The target is a DUF3828 domain-containing protein from Flavobacterium.

Target sequence: MKHSTKILVFLFLTLIGCKNTEAEKEMSNLEFEQKVFEQVFINIVDSTYTDKRIYTRIPTKAQENDPDFIAETNAIEKDTLNLIIAVDERFTDVEKLNTKKFIFKDLKELPKVENYTNWTEKYKKFIGVMSFSYITFDKTKKNGSLEVSYRCGVNCGLGYKVYLKKINGKWKVVKIEDTWIS

Starting minibinder sequence: MSEAVFKAIQLLYQQLKRTDDTSFLHEILATEGPIDTKVAGHSFSLDEEEAESLKRAARLMLRQHRERKAQ

A model of the two together, with the target as the first chain:
């Protein structure tokens, strides 16, 4: 009776282990992707963001050599701290990803607006909305890619394919491919 | 301002930011009249007024680039 009980408990633990191995593999894959994403996220943002405050300041002929226009444009460009980026649903606790340069807001927690102009008035340093797919890895899990988008209003959108590689134990952005504009 | 000019400027800004290479801006400035060009794999056909707007933006980008390098 003792030996039968020990055998039954061992078989039960073996069956639980096999099922937990499948669930652990799936959770491990999701956890692996999330860890890689968190490692490269800021580098992706820094490589793909556009500052709508700067590039929408197209000088007229009169403004091109106007010292006040030049000084204001230079001040905006040098003002690189606390840039506000709204991000879509992929994120939980988005504020934990903040740096000195970037402040992330959950798009769902922001006021509903028909366009991004109202956010610029409310958030002086709002520079756009970004979206990120999950990373697709190759079989070696040493290379990956994801889709990234930037939007700043009507007719202001850029799409990218971002390529990642594990180099010396660290994940890095190795290529950015422009995919679409709108 | 035309949609094509806005798109071209946006892509030039990104290309400069990623590469830190101003040679493409100088090529645009050397082009006279209307511009047919590719930026980041996207084709643009700009009339003379649009080309002048692009050139003004390119000159501003060069000024800012020089100021960053002088710091």
């Amino acid at each position: 009776m003792k030996h039968s009980t020990k055998i039954l408990v061992f078989l039960f633990l073996t069956l639980i282990g096999c099922k937990n191995t499948e669930a652990e593999k799936e959770m491990s894959n999701l956890e692996f992707e999330q860890k890689v994403f968190e490692q490269v996220f800021i580098n992706i943002v820094d490589s793909t963001y556009t500052d709508k405050r700067i590039y929408t300041r197209i000088p007229t002929k009169a403004q091109e050599n106007d010292p006040d226009f030049i000084a204001e444009t230079n001040a905006i460009e040098k003002d690189t701290l606390n840039l506000i980026i709204a991000v879509d649903e992929r994120f939980t606790d988005v504020e934990k990803l903040n740096t000195k340069k970037f402040i992330f807001k959950d798009l769902k927690e922001l006021p509903k607006v028909e366009n991004y102009t109202n956010w610029t008035e409310k958030y002086k340093k709002f520079i756009g909305v970004m979206s990120f797919s999950y990373i697709t890895f190759d079989k070696t899990k040493k290379n990956g890619s994801l889709e990234v988008s930037y939007r700043c209003g009507v007719n202001c959108g850029l799409g990218y394919k971002v390529y990642l590689k594990k180099i010396n134990g660290k994940w890095k952005v190795v290529k950015i491919e422009d995919t679409w504009i709108s | 301002m035309s949609e094509a000019v806005f798109k071209a400027i946006q892509l030039l800004y990104q290309q400069l930011k990623r590469t830190d290479d101003t040679s493409f801006l100088h090529e645009i400035l050397a082009t006279e009249g209307p511009i047919d060009t590719k930026v980041a794999g996207h084709s643009f056909s700009l009339d003379e007024e649009e080309a002048e707007s692009l050139k003004r933006a390119a000159r501003l980008m060069l000024r800012q680039h020089r100021e960053r390098k002088a710091q």

All structures and mutation effects here are computed predictions, not measurements.

## Round 1

What is the predicted effect on binding of I to V at binder position 9? Improvement. In the first helix, I9 rests against target I58. The shorter valine keeps that contact and also meets target Y55, which suggests a better hydrophobic fit. This variant becomes the incumbent, the design on which further mutations are made.

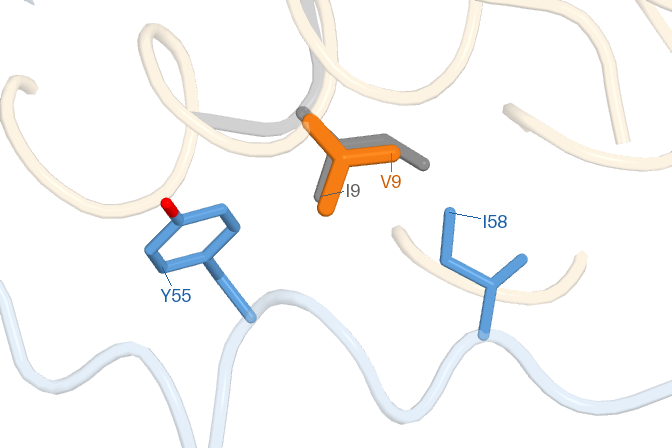
I to V at position 9, with the old side chain gray, the new one orange, and target Y55 and I58 blue. The close-ups each come from a single predicted structure, whose polar contacts are dashed; the discussion ignores those that don't recur across predictions.

## Round 2

What is expected of K to H at position 7 with Q to R at position 64? Binding is likely comparable, so the incumbent stays. H7 settles against target N155 and I181, which K7 only grazes in this incumbent. In the third helix, R64 adds a salt bridge to target E77. The extra contacts bring no net gain.

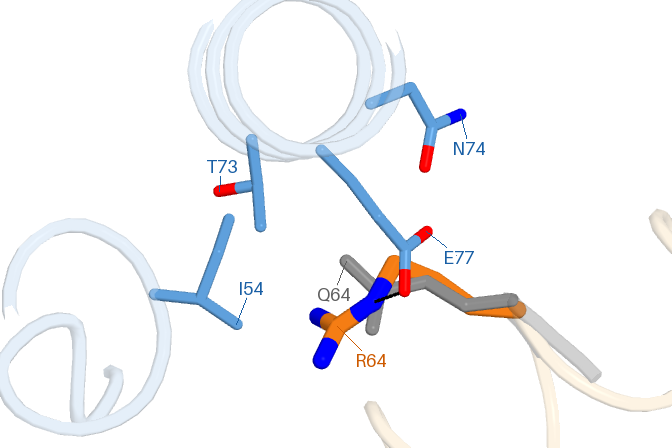
Q to R at position 64, with target T73 and E77.

## Round 3

Could V to Y at position 5, K to V at 17 and Q to W at 64 cost the binder some grip? Yes, the predicted grip loosens greatly, and all are discarded. Valine cannot make K17's hydrogen bonds to the target backbone at D46 and Y49. Bulky W64 gains contacts with target I54, T73 and N74, yet binder M1 and R56 lose packing. No single mutation can be blamed.

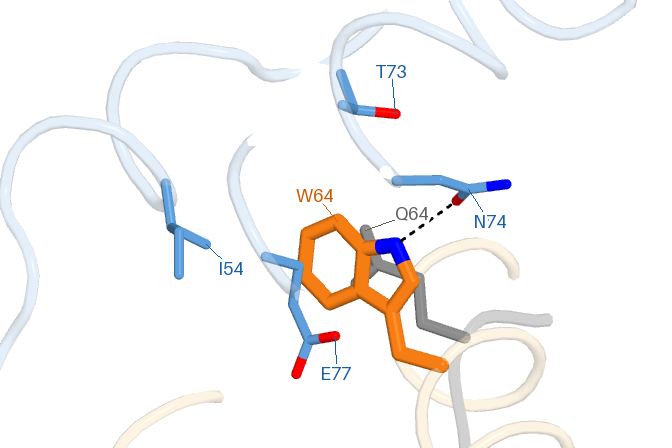
Q to W at position 64, with target I54, T73, N74 and E77.

## Round 4

What binding change is predicted for Y to S at position 13, Q to M at 14 and R to Q at 56? Essentially none, so the incumbent stands. Small S13 loses target I54, while M14 trades hydrogen bonds for packing against target T48, T50 and Y160. Q56 preserves the bond to target P59's backbone. Gains and losses may cancel.

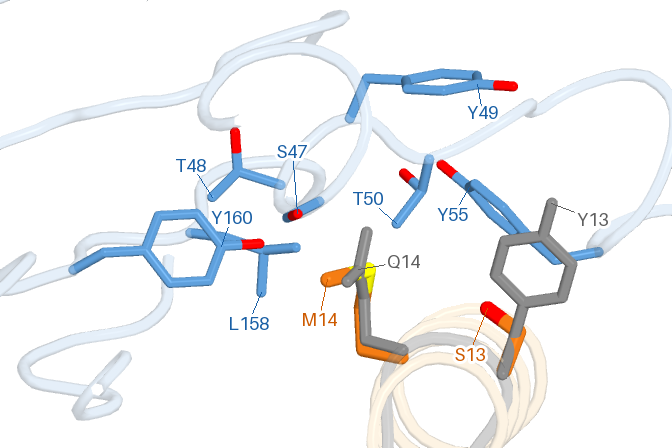
Q to M at position 14 and Y to S at 13, with target T48, T50 and Y160.

## Round 5

How should K to Y at position 7 with A to T at position 57 compare with the incumbent? Predicted binding is similar, and neither is kept. Y7 lies against target N155, I181 and S182, but binder L11 loses touch with that isoleucine. T57, like the alanine, only skims target I58 and P59.

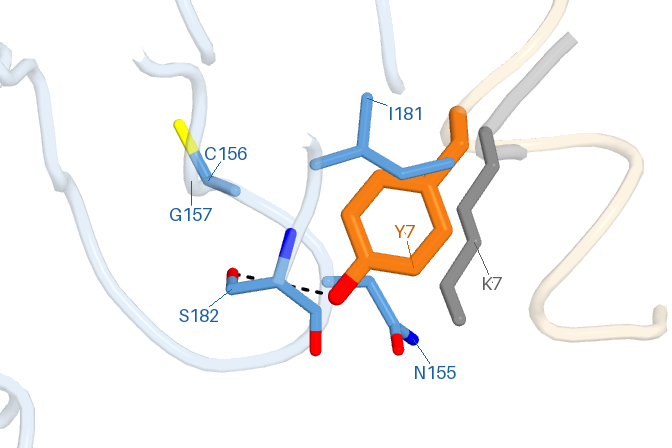
K to Y at position 7, with target N155, I181 and S182.

## Round 6

Could L to F at position 60 weaken the hold? No, the modelled hold stays about the same, and leucine remains. The larger ring keeps target P59 and T73 and reaches F69 and I70. Binder V9 loses target Y55, however, perhaps offsetting the added hydrophobic contact.

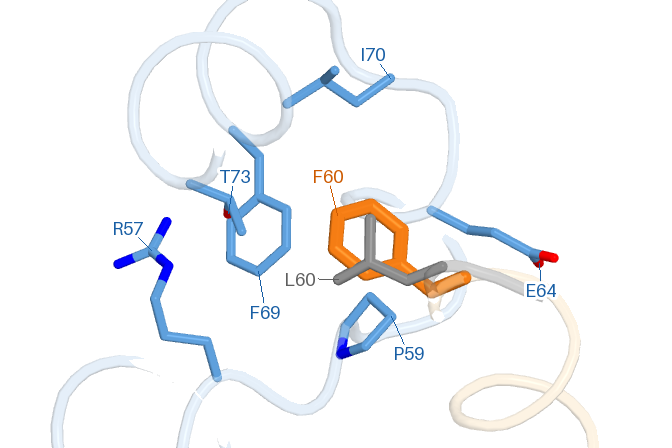
L to F at position 60, with target P59, F69, I70 and T73.

## Round 7

Which word describes the predicted binding effect of R to T at position 56? Decline. Arginine's long side chain runs along target P59, T60, K61 and E64. Threonine still bonds to the P59 backbone but packs only against E64, so it probably lacks the necessary reach. R56 stays.

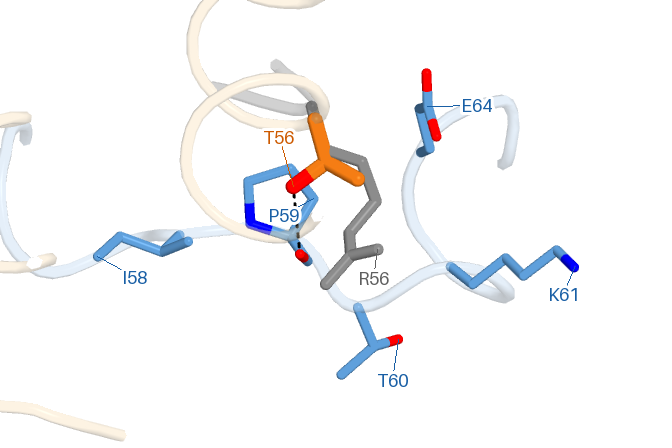
R to T at position 56, with target P59, T60, K61 and E64.

## Round 8

What is expected of M to P at position 1 with H to F at position 42? Binding is likely improved, and both enter the incumbent. P1 keeps methionine's contact with target I58. On the binder's second strand, F42 extends beyond target W180 and I181 to D178 and T179. Binder K7 also gains a bond to target G157's backbone. The mutations' contributions cannot be separated.

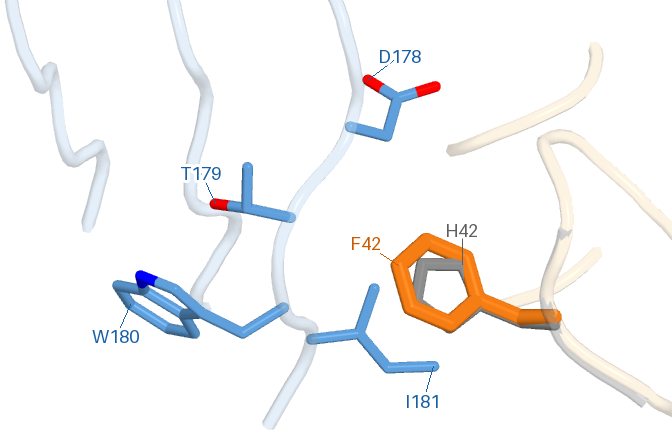
H to F at position 42, with target D178, T179, W180 and I181.

## Round 9

Could K to H at position 7 with R to K at position 56 cost some grip? Yes, the predicted grip loosens sharply, and both are dropped. K7 now bonds to the target backbone at N155, G157 and S182; H7 exchanges G157 for C156 and loses the packing against I181. K56 retains arginine's packing but not its bond to target P59. Either mutation could contribute.

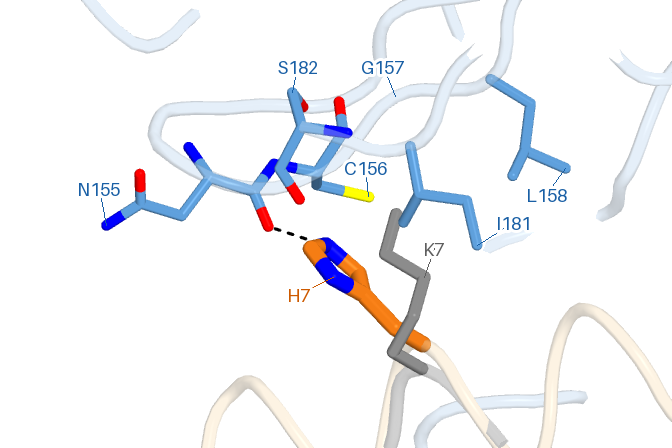
K to H at position 7, with target N155, C156, G157, I181 and S182.

## Round 10

What does K to Y at position 7, alone, mean for predicted binding? Decline, so K7 stays. Tyrosine keeps the bond to target N155 but loses those to G157 and S182. Lysine's flexible chain and charged tip seem better suited to this cluster of backbone oxygens. In round 5, where tyrosine came with another mutation, the lysine was scarcely engaged and there may have been less to lose.

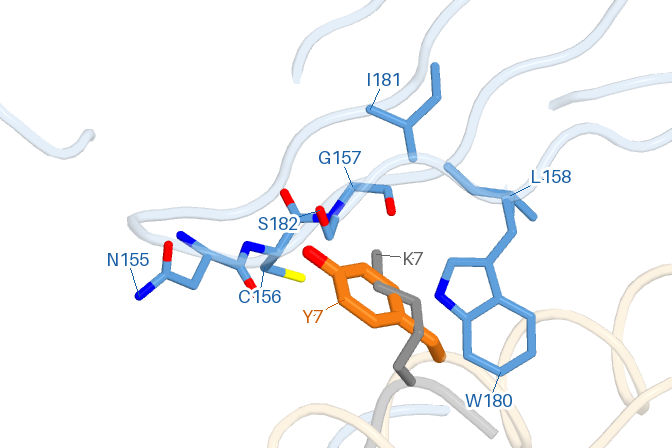
K to Y at position 7, with target N155, G157 and S182.

## Round 11

How should F to V at position 6, F to L at 24 and F to H at 42 compare with the incumbent? Predicted binding improves, and all are carried forward. V6 meets target Y55, whereas F6 lay against T56 and I58. Position 24 has no lasting target contact either way. H42 gives up target D178 and T179 but retains W180 and I181. The broader reach of F42 thus appears dispensable, though the source of the gain is unresolved.

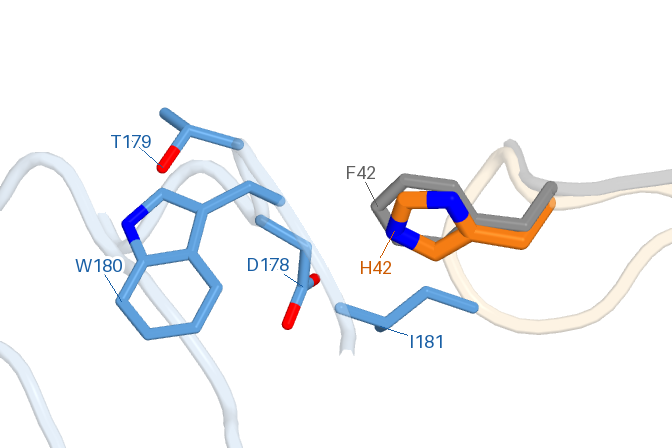
F to H at position 42, with target D178, T179, W180 and I181.

## Round 12

Could E to D at position 3 loosen the hold? No, the computed hold is much as before, and E3 remains. Both residues bond to target N155 through the binder's backbone, which may explain why side-chain length matters little.

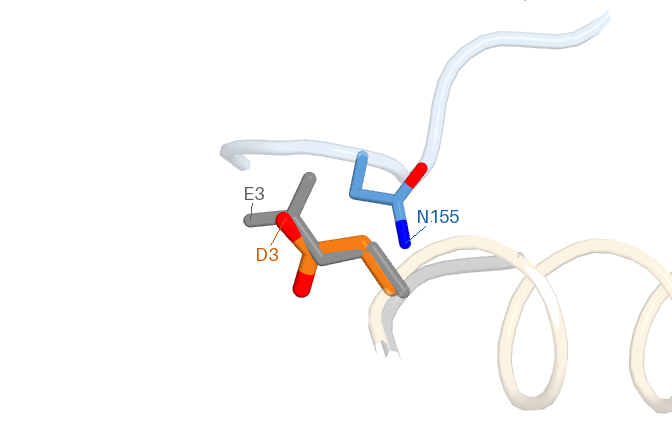
E to D at position 3, with target N155.

## Round 13

What binding change is predicted for R to Y at position 18 with A to K at position 40? None to speak of, and neither is adopted. Y18 forfeits arginine's salt bridge to target D178, while K40, in a binder loop, forms its own. One positive charge may be standing in for the other.

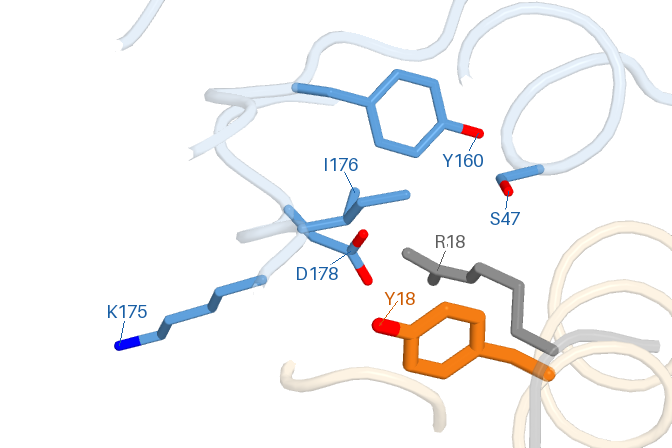
R to Y at position 18, with target S47, I176 and D178.

## Round 14

What is expected of K to N at position 7 with Y to L at position 13? Binding is likely impaired, so the incumbent stands. Short, neutral N7 still touches target I181 but loses lysine's bonds to the target backbone. L13 keeps target Y55 and loses I54. Both losses are plausible causes.

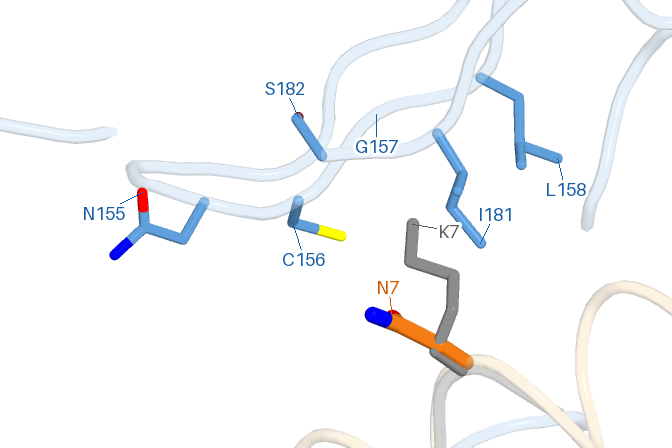
K to N at position 7, with target N155, G157, I181 and S182.

## Round 15

Could Y to M at position 13 cost some grip? No, the predicted grip is about level, and Y13 stays. Methionine covers target I54 and Y55 as tyrosine does, suggesting that this hydrophobic patch does not require an aromatic ring.

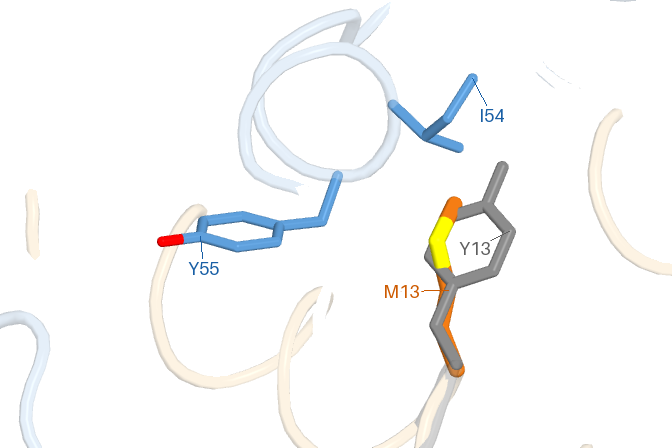
Y to M at position 13, with target I54 and Y55.

## Round 16

What is the predicted binding consequence of K to H at position 7 with S to Y at position 53? A steep decline, and neither is kept. H7 again misses target G157, and binder Q10 loses target T50. Y53 presses against target I58, which serine only brushes. Lost hydrogen bonds or added bulk could be responsible.

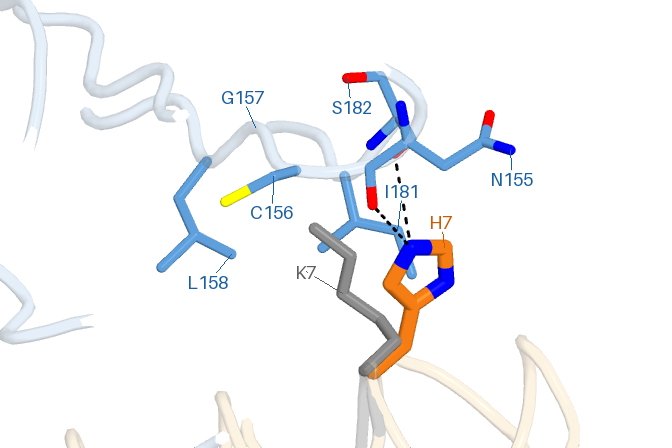
K to H at position 7, with target N155, G157 and S182.

## Round 17

How should R to K at position 63 compare with the incumbent? Expected binding is comparable, and R63 remains. Lysine keeps the charge but largely withdraws from target I70, so that packing probably contributes little.

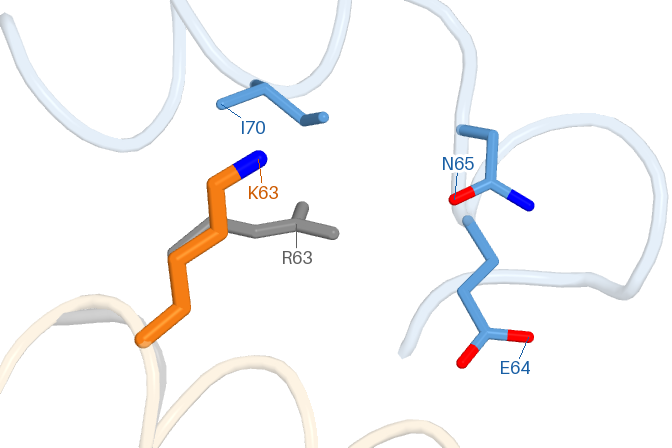
R to K at position 63, with target E64, N65 and I70.

## Round 18

Could V to A at position 6 weaken the hold? Yes, the modelled hold weakens, and V6 is retained. Alanine loses target Y55, and binder Q10 and Q14 lose contacts with target T50. A lone methyl group seems too small to support this stretch of helix.

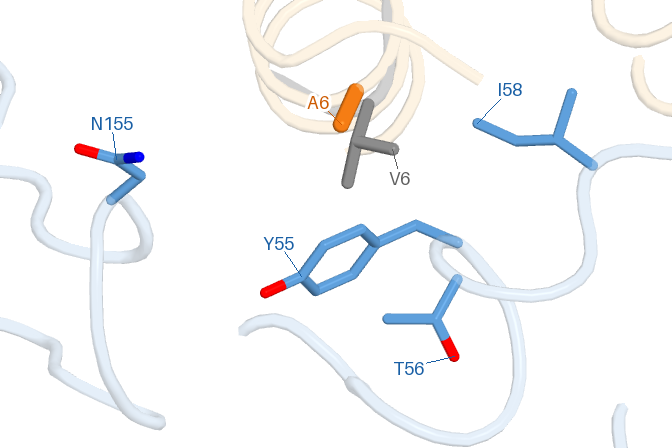
V to A at position 6, with target Y55 and I58.

## What the predictions favor

The best design in the series ranks far above the start in predicted binding. It carries M to P at position 1, F to V at 6, I to V at 9 and F to L at 24, with position 42 back at histidine.

Final sequence: PSEAVVKAVQLLYQQLKRTDDTSLLHEILATEGPIDTKVAGHSFSLDEEEAESLKRAARLMLRQHRERKAQ

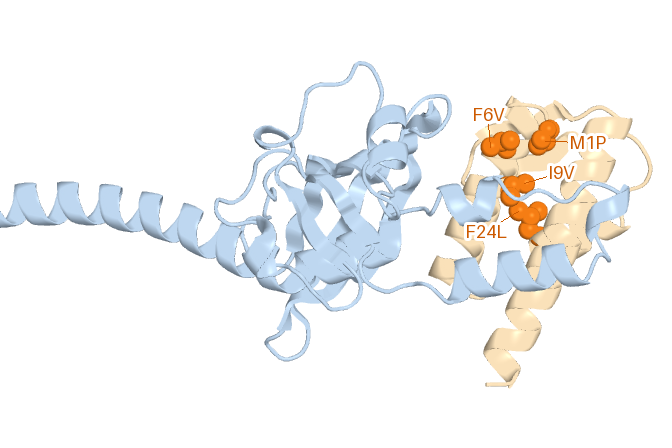
The final complex, with the target pale blue, the binder pale orange and side chains that differ from the start as orange spheres.

Along the binder's first helix, the predictions favor compact valines at positions 6 and 9, against the target's Y55 and I58 patch, and a sizeable hydrophobic residue such as tyrosine or methionine at 13. They favor lysine at 7, reaching the target backbone at N155, G157 and S182. Binder Q10, Q14 and K17 supply further hydrogen bonds, though none is tested alone.

Elsewhere, the favored design has a long hydrogen-bond donor, R56, beside target P59, a ring at 42 against target W180 and I181, and a positive charge near target D178.

The predictions argue against alanine at 6, threonine at 56 and replacing a well-engaged K7. Larger side chains at 60 and 64 add contacts without improving the variants that carry them, so extra contact alone is a poor reason to add bulk.